Client: Which surface of the target does this nanobody cover?

Consultant: A helical face and the neighboring strands and loops of a DUF6318 family protein from Micrococcus. The structures are predictions, and every verdict on binding is computed from them, not measured.

Client: The target reads: MPKPEMPAAMKEETKEGAEAAIRYFWEATYFLQQTGEPQPLQEVSGKTCKFCEQYKQSMTGLYENDGWMSGDGPSITSMATQPSTDGYIATLLIDLSPETARDSKGKILPGGEVSASPESPWIAELSYSSDLGHWVVDSMTLESPAG

The starting nanobody, numbered sequentially, reads: QVQLQESGGGLVMTGGSLRLSCAVSGRTFGIYAMAWFRQAPGKEREFVSGMNWRDGSAYSADSVKDRFTISRDKTKNTVYLQMNSLKPEDTAVYYCAAFLAPGPLVLLSPKNVDYWGQGTQVTVSS

A model of the two together, with the target as the first chain:
């Protein structure tokens, strides 16, 4: 699986740059899931992103115990981006594919299965880091579509 | 911001039952999974039972899977742990925990918890 490269657009302090960071974020999340390599996700992670830290620690723990994940990854089906005080906020619909945690022999771990979640609603919060020269994700949270 | 408050702990005889509750408040719609952990004196926190908040599926540690059942009341934003056939080795502080990122329940661990409750003591006497 090729390592995702930070898109040039993500370095531009524009709405399109923030949207590029969102796409990169999900590519980096899937790369971590499939390889155990957290570097791309770390690059796009803001300091306050609890999703980012939790997911990284979860996958690191899996790979350190010789486990792995099978799955086809997330797909963004809708993105609507609005300005916020510190950057942008985006509403997303994401198709989450089924995924399965497995041991080194490929046997399904008990409690290891996650069913598909089509059109899952998410809220992303982004800011531009002048120190890093690109956008980062400060928050990625599951939303309730009906309250 | 999620706040978790456990209740229902106490002293119980071997073979008895308790039901723990965890009231969930604040921004609850971002939660992907809820779980119970426990910590006996001198030991590390360990996973007890977890639930996918979206679909209600559950997974419990082997040591408790035939005796403990996790459940929820979405209208009260409350998660429960029904503990039956209690043994002295179940003595511990029990913690409610919330997780924001998606993933299989087997991967829930103390290292990847987003929010912790304050804990409730369960003591099982001989």

Taking the best design so far as the template, what does R54K+L100M+N112D do?

Consultant: The binder's Arg54, Leu100 and Asn112 touch target Ser117, Lys50 and Gln54, respectively. Predicted affinity falls. Lysine keeps the Ser117 hydrogen bond, methionine trades Lys50 packing for a backbone bond to Gln54, and aspartate moves to target Gln57 and Ser58. The lost packing may outweigh the gains.

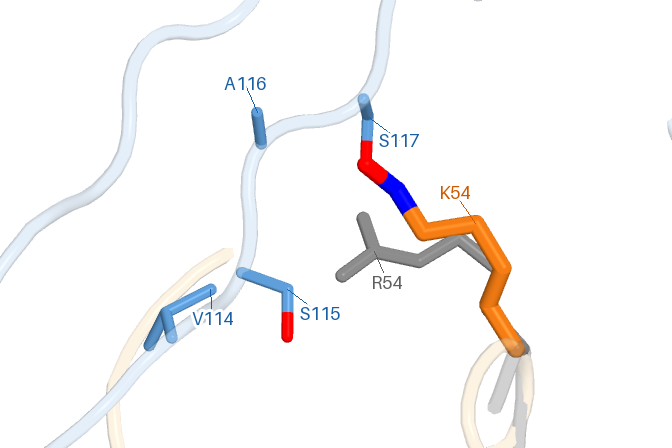
R54K near target Val114 to Ser117, with the old side chain gray, the new orange and the target blue. In every panel, a dashed line is a polar contact in that particular model; the description keeps to bonds found in a majority of the models.

Client: And Y32I+A101T+N112W?

Consultant: Binder Tyr32 grazes target Val114 and Leu142, Ala101 sits against target Phe51, Gln54 and Tyr55, and Asn112 also meets Gln54. This mutant lowers predicted affinity. Isoleucine packs against Leu142 and tryptophan lies along the helix, but threonine loses Tyr55, perhaps because its branched side chain fits poorly.

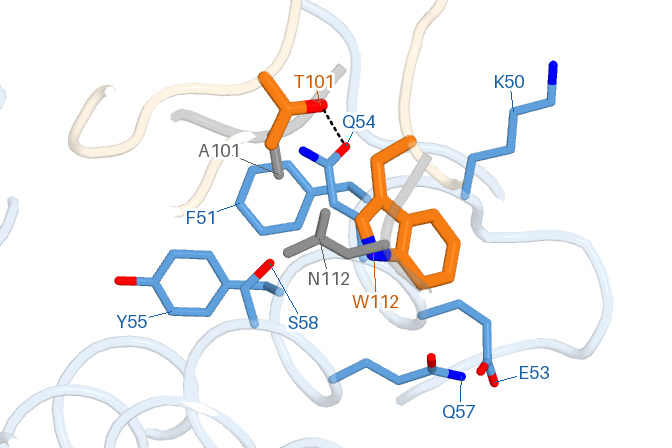
A101T and N112W beside target Phe51, Gln54, Tyr55 and Gln57.

Client: What about S57D, in CDR2?

Consultant: That serine has no stable target contact. Predicted affinity rises, making this the template. Aspartate finds no partner either, and although binder Leu100 gains a backbone bond to target Gln54, the contacts offer no direct explanation.

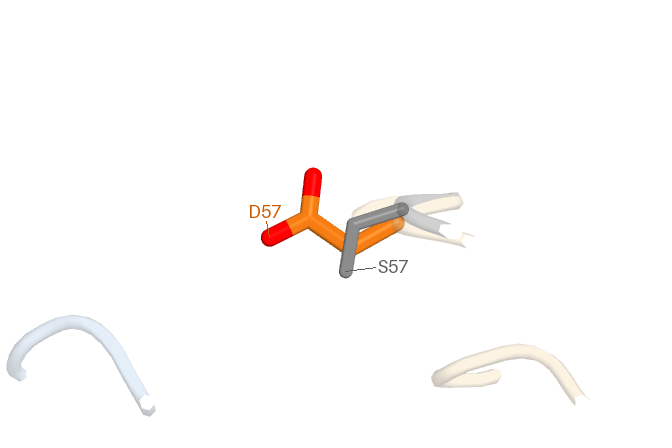
S57D, with no target residue close enough to draw.

Client: How does G103F fare, in CDR3?

Consultant: The glycine only brushes target Glu99 and Val114. Predicted affinity falls sharply. The new ring lies against target Gln54, Tyr55 and Ser58, while binder Phe99 and Leu100 lose their hold on that helix, suggesting competition for space.

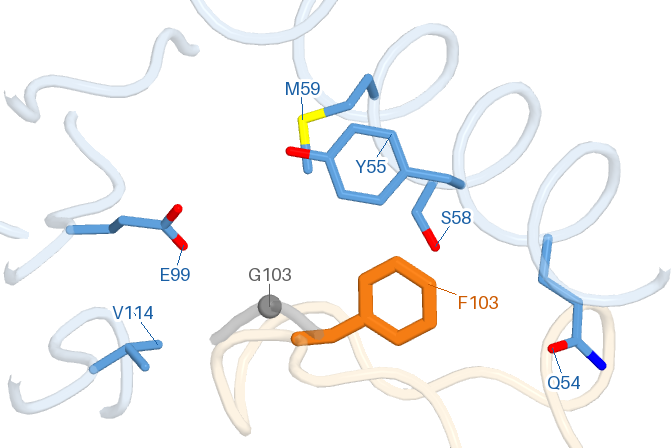
G103F among target Gln54, Tyr55 and Ser58.

Client: And F99G+G103F+K111D?

Consultant: Besides that glycine, this replaces Phe99, which rests on target Gln54, and Lys111, which skims target Gln57. Predicted affinity falls. The pose shifts, and the new ring reaches the helix, but binder Gly99 has no stable contact and Leu100 again lets go, which may be the cost.

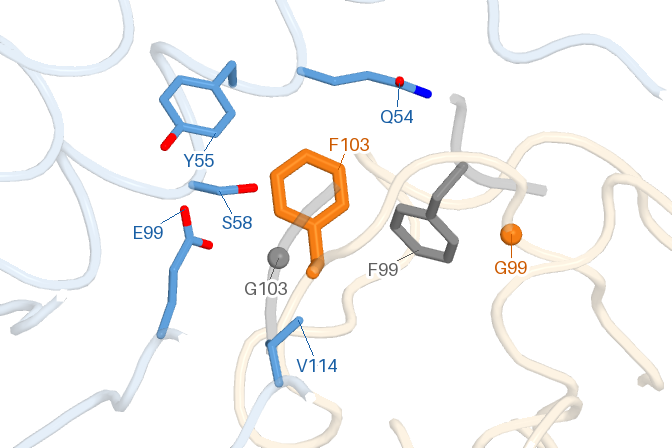
G103F and F99G near target Gln54, Tyr55 and Ser58.

Client: What of A33T+G103F?

Consultant: Binder Ala33 has no lasting contact, and Gly103 only faint ones. There is a large fall in predicted affinity. Threonine stays unengaged, and the ring again appears to displace binder Phe99 and Leu100 from the helix.

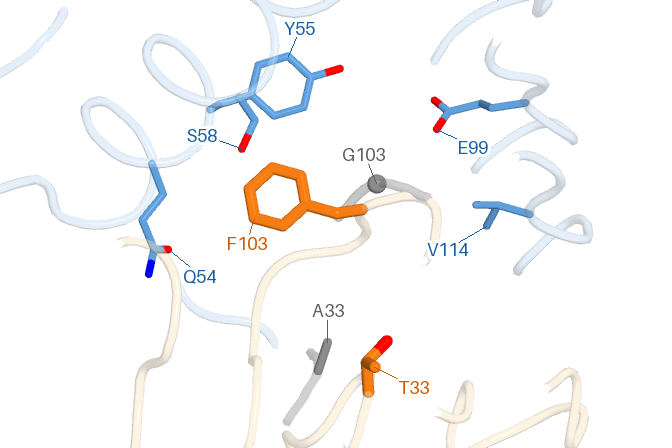
G103F and A33T, with target Gln54, Tyr55 and Ser58.

Client: What happens with V106M+Y115N?

Consultant: The valine lies against target Pro110 and Gly111, the tyrosine against target Lys50. Predicted affinity rises, and both swaps join S57D in the template. Methionine keeps the backbone bond to Gly111 and reaches target Leu109, while asparagine disengages. A longer hydrophobic chain may suit this loop, though neither swap is isolated.

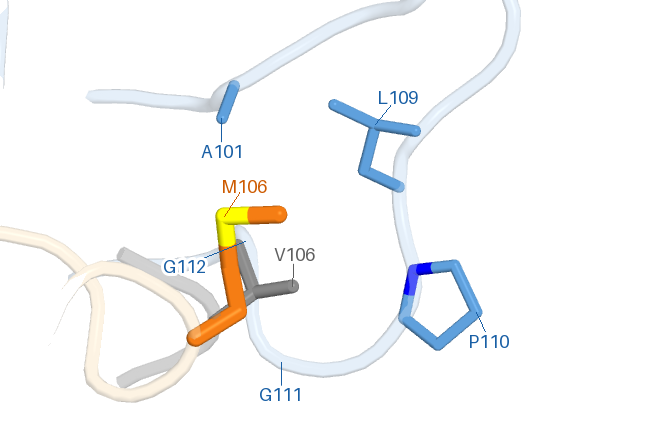
V106M beside target Leu109, Pro110 and Gly111.

Client: And G103F+K111D on this template?

Consultant: The glycine grazes target Val114, the lysine target Gln57. Predicted affinity falls steeply. The ring takes its usual place, aspartate stays marginal, and binder Arg54 loses target Leu142. Crowding at the helix is plausible, but the contacts say little.

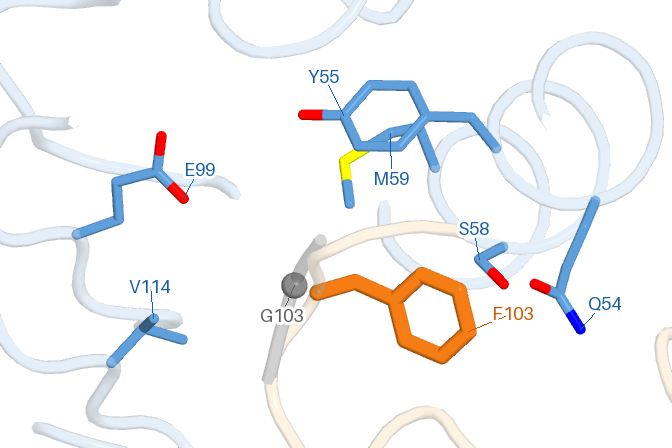
G103F facing target Gln54, Tyr55 and Ser58.

Client: How about D55G+G103F+K111D?

Consultant: Binder Asp55 has no steady partner, and the other two touch only lightly. Predicted affinity falls, though less than in the previous mutant. Binder Asp57 now hydrogen-bonds to target Ser115, and binder Tyr32 meets target Trp122. D55G, the only difference between these mutants, may let CDR2 settle closer.

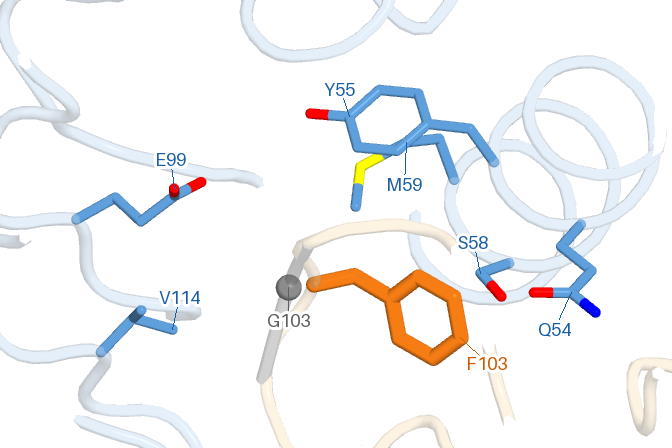
G103F with target Tyr55, Ser58 and Val114.

Client: What does Y32F+L107N do?

Consultant: The tyrosine brushes target Val114 and Leu142; the leucine covers target Ser58 and Leu62. Predicted affinity falls a long way. Phenylalanine packs against target Trp122 and Leu142, while asparagine hydrogen-bonds to Ser58 but abandons Leu62. Polar bonds probably cannot replace that hydrophobic cover, although either swap could contribute.

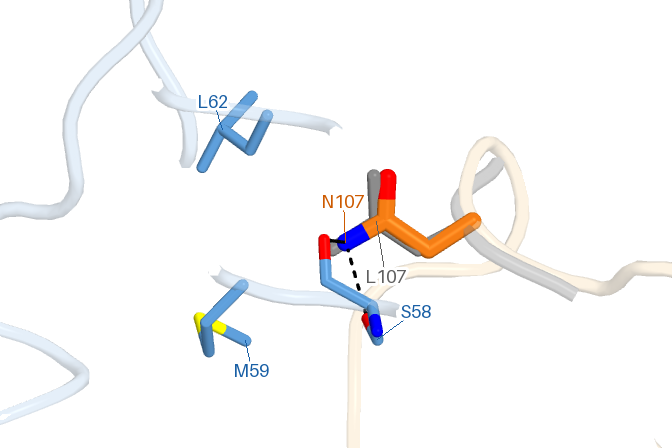
L107N beside target Ser58, Met59 and Leu62.

Client: And L100R+A101L+S109L?

Consultant: Binder Leu100 and Ala101 together hold target Lys50, Phe51, Gln54 and Tyr55; the serine has no regular contact. The result is a steep fall in predicted affinity. Arginine disengages, possibly repelled by Lys50. Binder Leu101 keeps its packing but may push neighboring Pro102 off Phe51, and the other new leucine finds no partner.

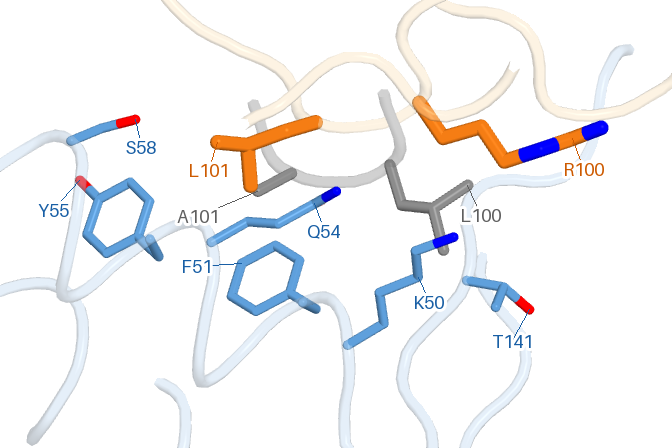
A101L and L100R near target Lys50, Phe51 and Tyr55.

Client: What about G30Y, in CDR1?

Consultant: This glycine bonds backbone to backbone with target Leu142. Predicted affinity falls heavily. Tyrosine leans on Leu142, but the bond disappears and the pose shifts, suggesting that the pairing leaves no room for a ring.

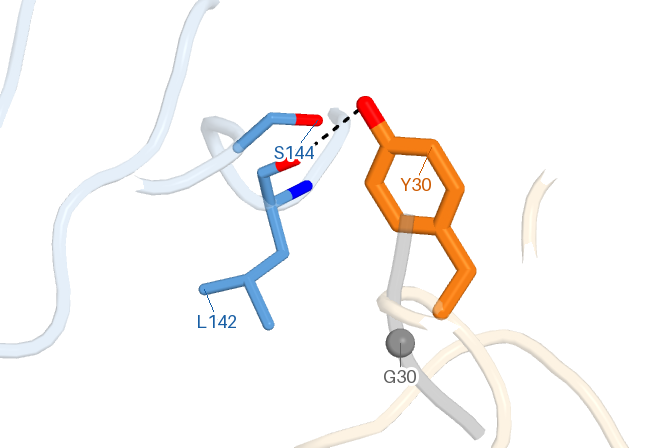
G30Y near target Leu142 and Ser144, with the old binder laid onto the new pose.

Client: And L108N+K111W?

Consultant: The leucine skims target Gln54, the lysine target Gln57. Predicted affinity falls greatly. No reliable binding arrangement emerges, so contacts cannot explain why.

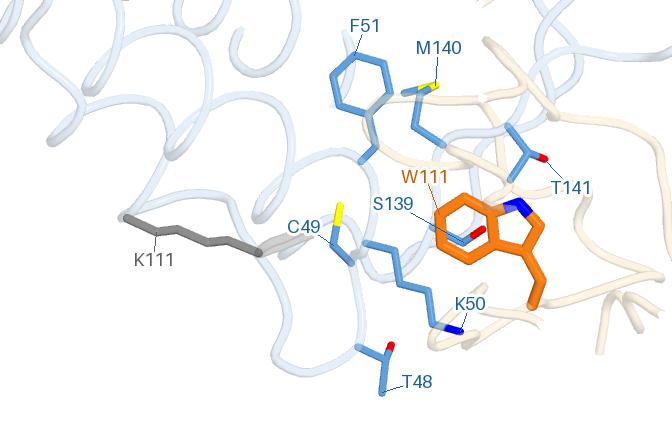
K111W laid onto the earlier design's pose, with target Lys50, Phe51 and Thr141.

Client: What does G103F alone do to this template?

Consultant: The glycine just reaches target Val114. Again predicted affinity falls sharply. The ring meets the helix while binder Ala101 loses target Gln54, consistent with a crowded loop.

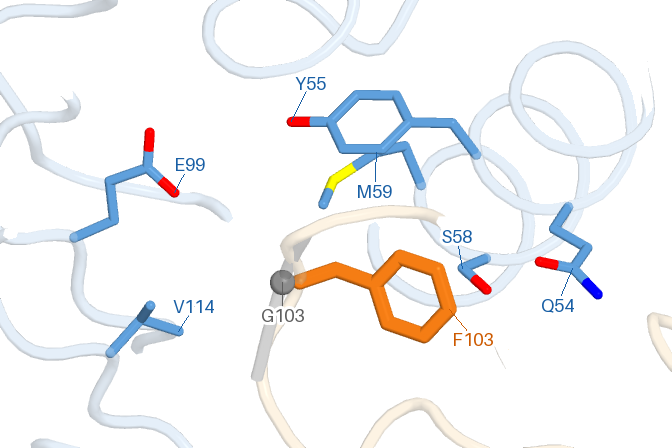
G103F alongside target Gln54, Tyr55 and Ser58.

Client: And D55G+F99G+G103F?

Consultant: The aspartate is unengaged, the phenylalanine rests on target Gln54, and the glycine grazes target Val114. Predicted affinity rises, and all three swaps enter the template. Binder Phe103 packs against target Gln54, Tyr55 and Ser58, and the contacts with target Ser115 and Trp122 reappear, though binder Ala101 and Leu105 lose backbone bonds. The new glycines may together let the loops accommodate the ring.

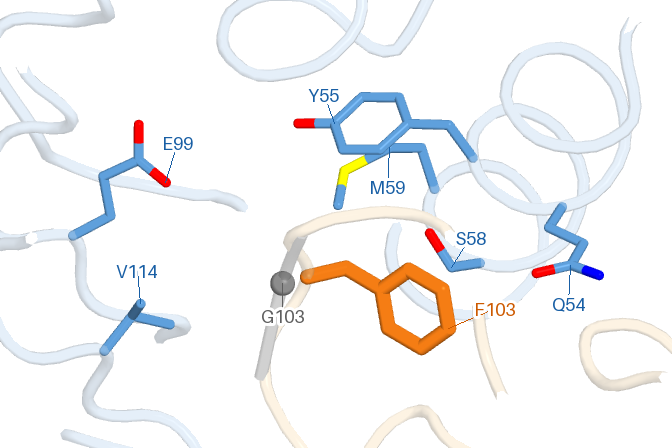
G103F near target Gln54, Tyr55 and Ser58.

Client: How does G99Q+A101M fare?

Consultant: The glycine brushes target Gln54; the alanine nestles against target Phe51 and Tyr55. Predicted affinity falls by a wide margin. Glutamine finds no stable partner and methionine loses Tyr55, so added bulk probably disturbs the fit.

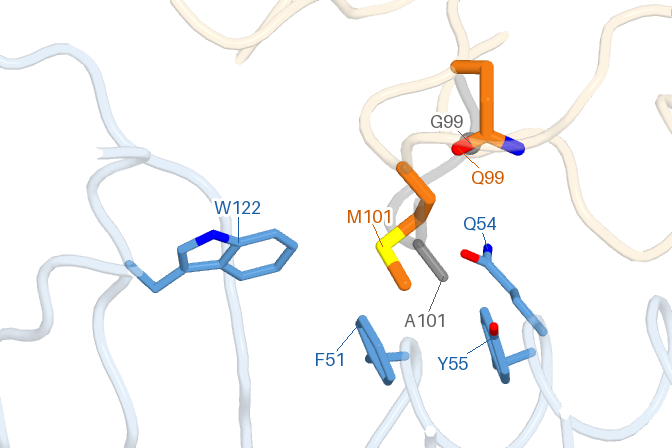
A101M and G99Q with target Phe51, Gln54, Tyr55 and Trp122.

Client: And G99F?

Consultant: That glycine has only its light touch on target Gln54. Restoring phenylalanine lowers predicted affinity. The ring hardly reaches Gln54, and binder Leu100 loses its packing there. With binder Phe103 present, position 99 seems more useful for providing room.

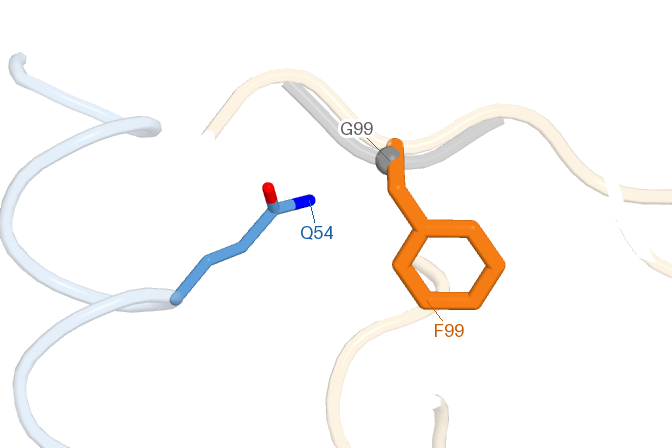
G99F beside target Gln54.

Client: Which design comes out best?

Consultant: The one carrying D55G+S57D+F99G+G103F+V106M+Y115N, with predicted affinity far above the start: QVQLQESGGGLVMTGGSLRLSCAVSGRTFGIYAMAWFRQAPGKEREFVSGMNWRGGDAYSADSVKDRFTISRDKTKNTVYLQMNSLKPEDTAVYYCAAGLAPFPLMLLSPKNVDNWGQGTQVTVSS

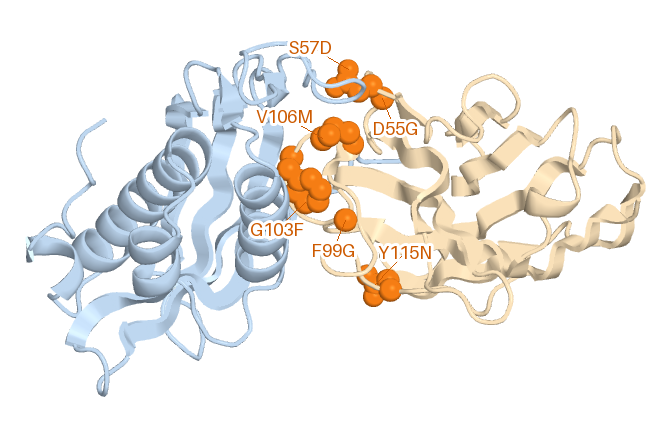
The final complex, target pale blue and binder pale orange, with changed side chains as orange spheres.

Client: So what does this target want from a binder?

Consultant: The predictions favor a largely hydrophobic CDR3. Its Leu100, small Ala101, Pro102, aromatic Phe103 and Leu107 cover the target helix from Lys50 to Leu62, and its Asp114 forms a salt bridge with that lysine. Binder Pro104 and Met106 hold the target loop around Gly111. In the other binder loops, Gly30 pairs with target Leu142, Tyr32 meets target Trp122, and Asp57 bonds to target Ser115.

Within the binder, the predictions disfavor a ring at 30 and, judging from combined swaps, bulk at 101, positive charge at 100 and a polar residue at 107. They favor Phe103 only where Gly55 and Gly99 both accompany it, apparently because a large side chain needs room made for it.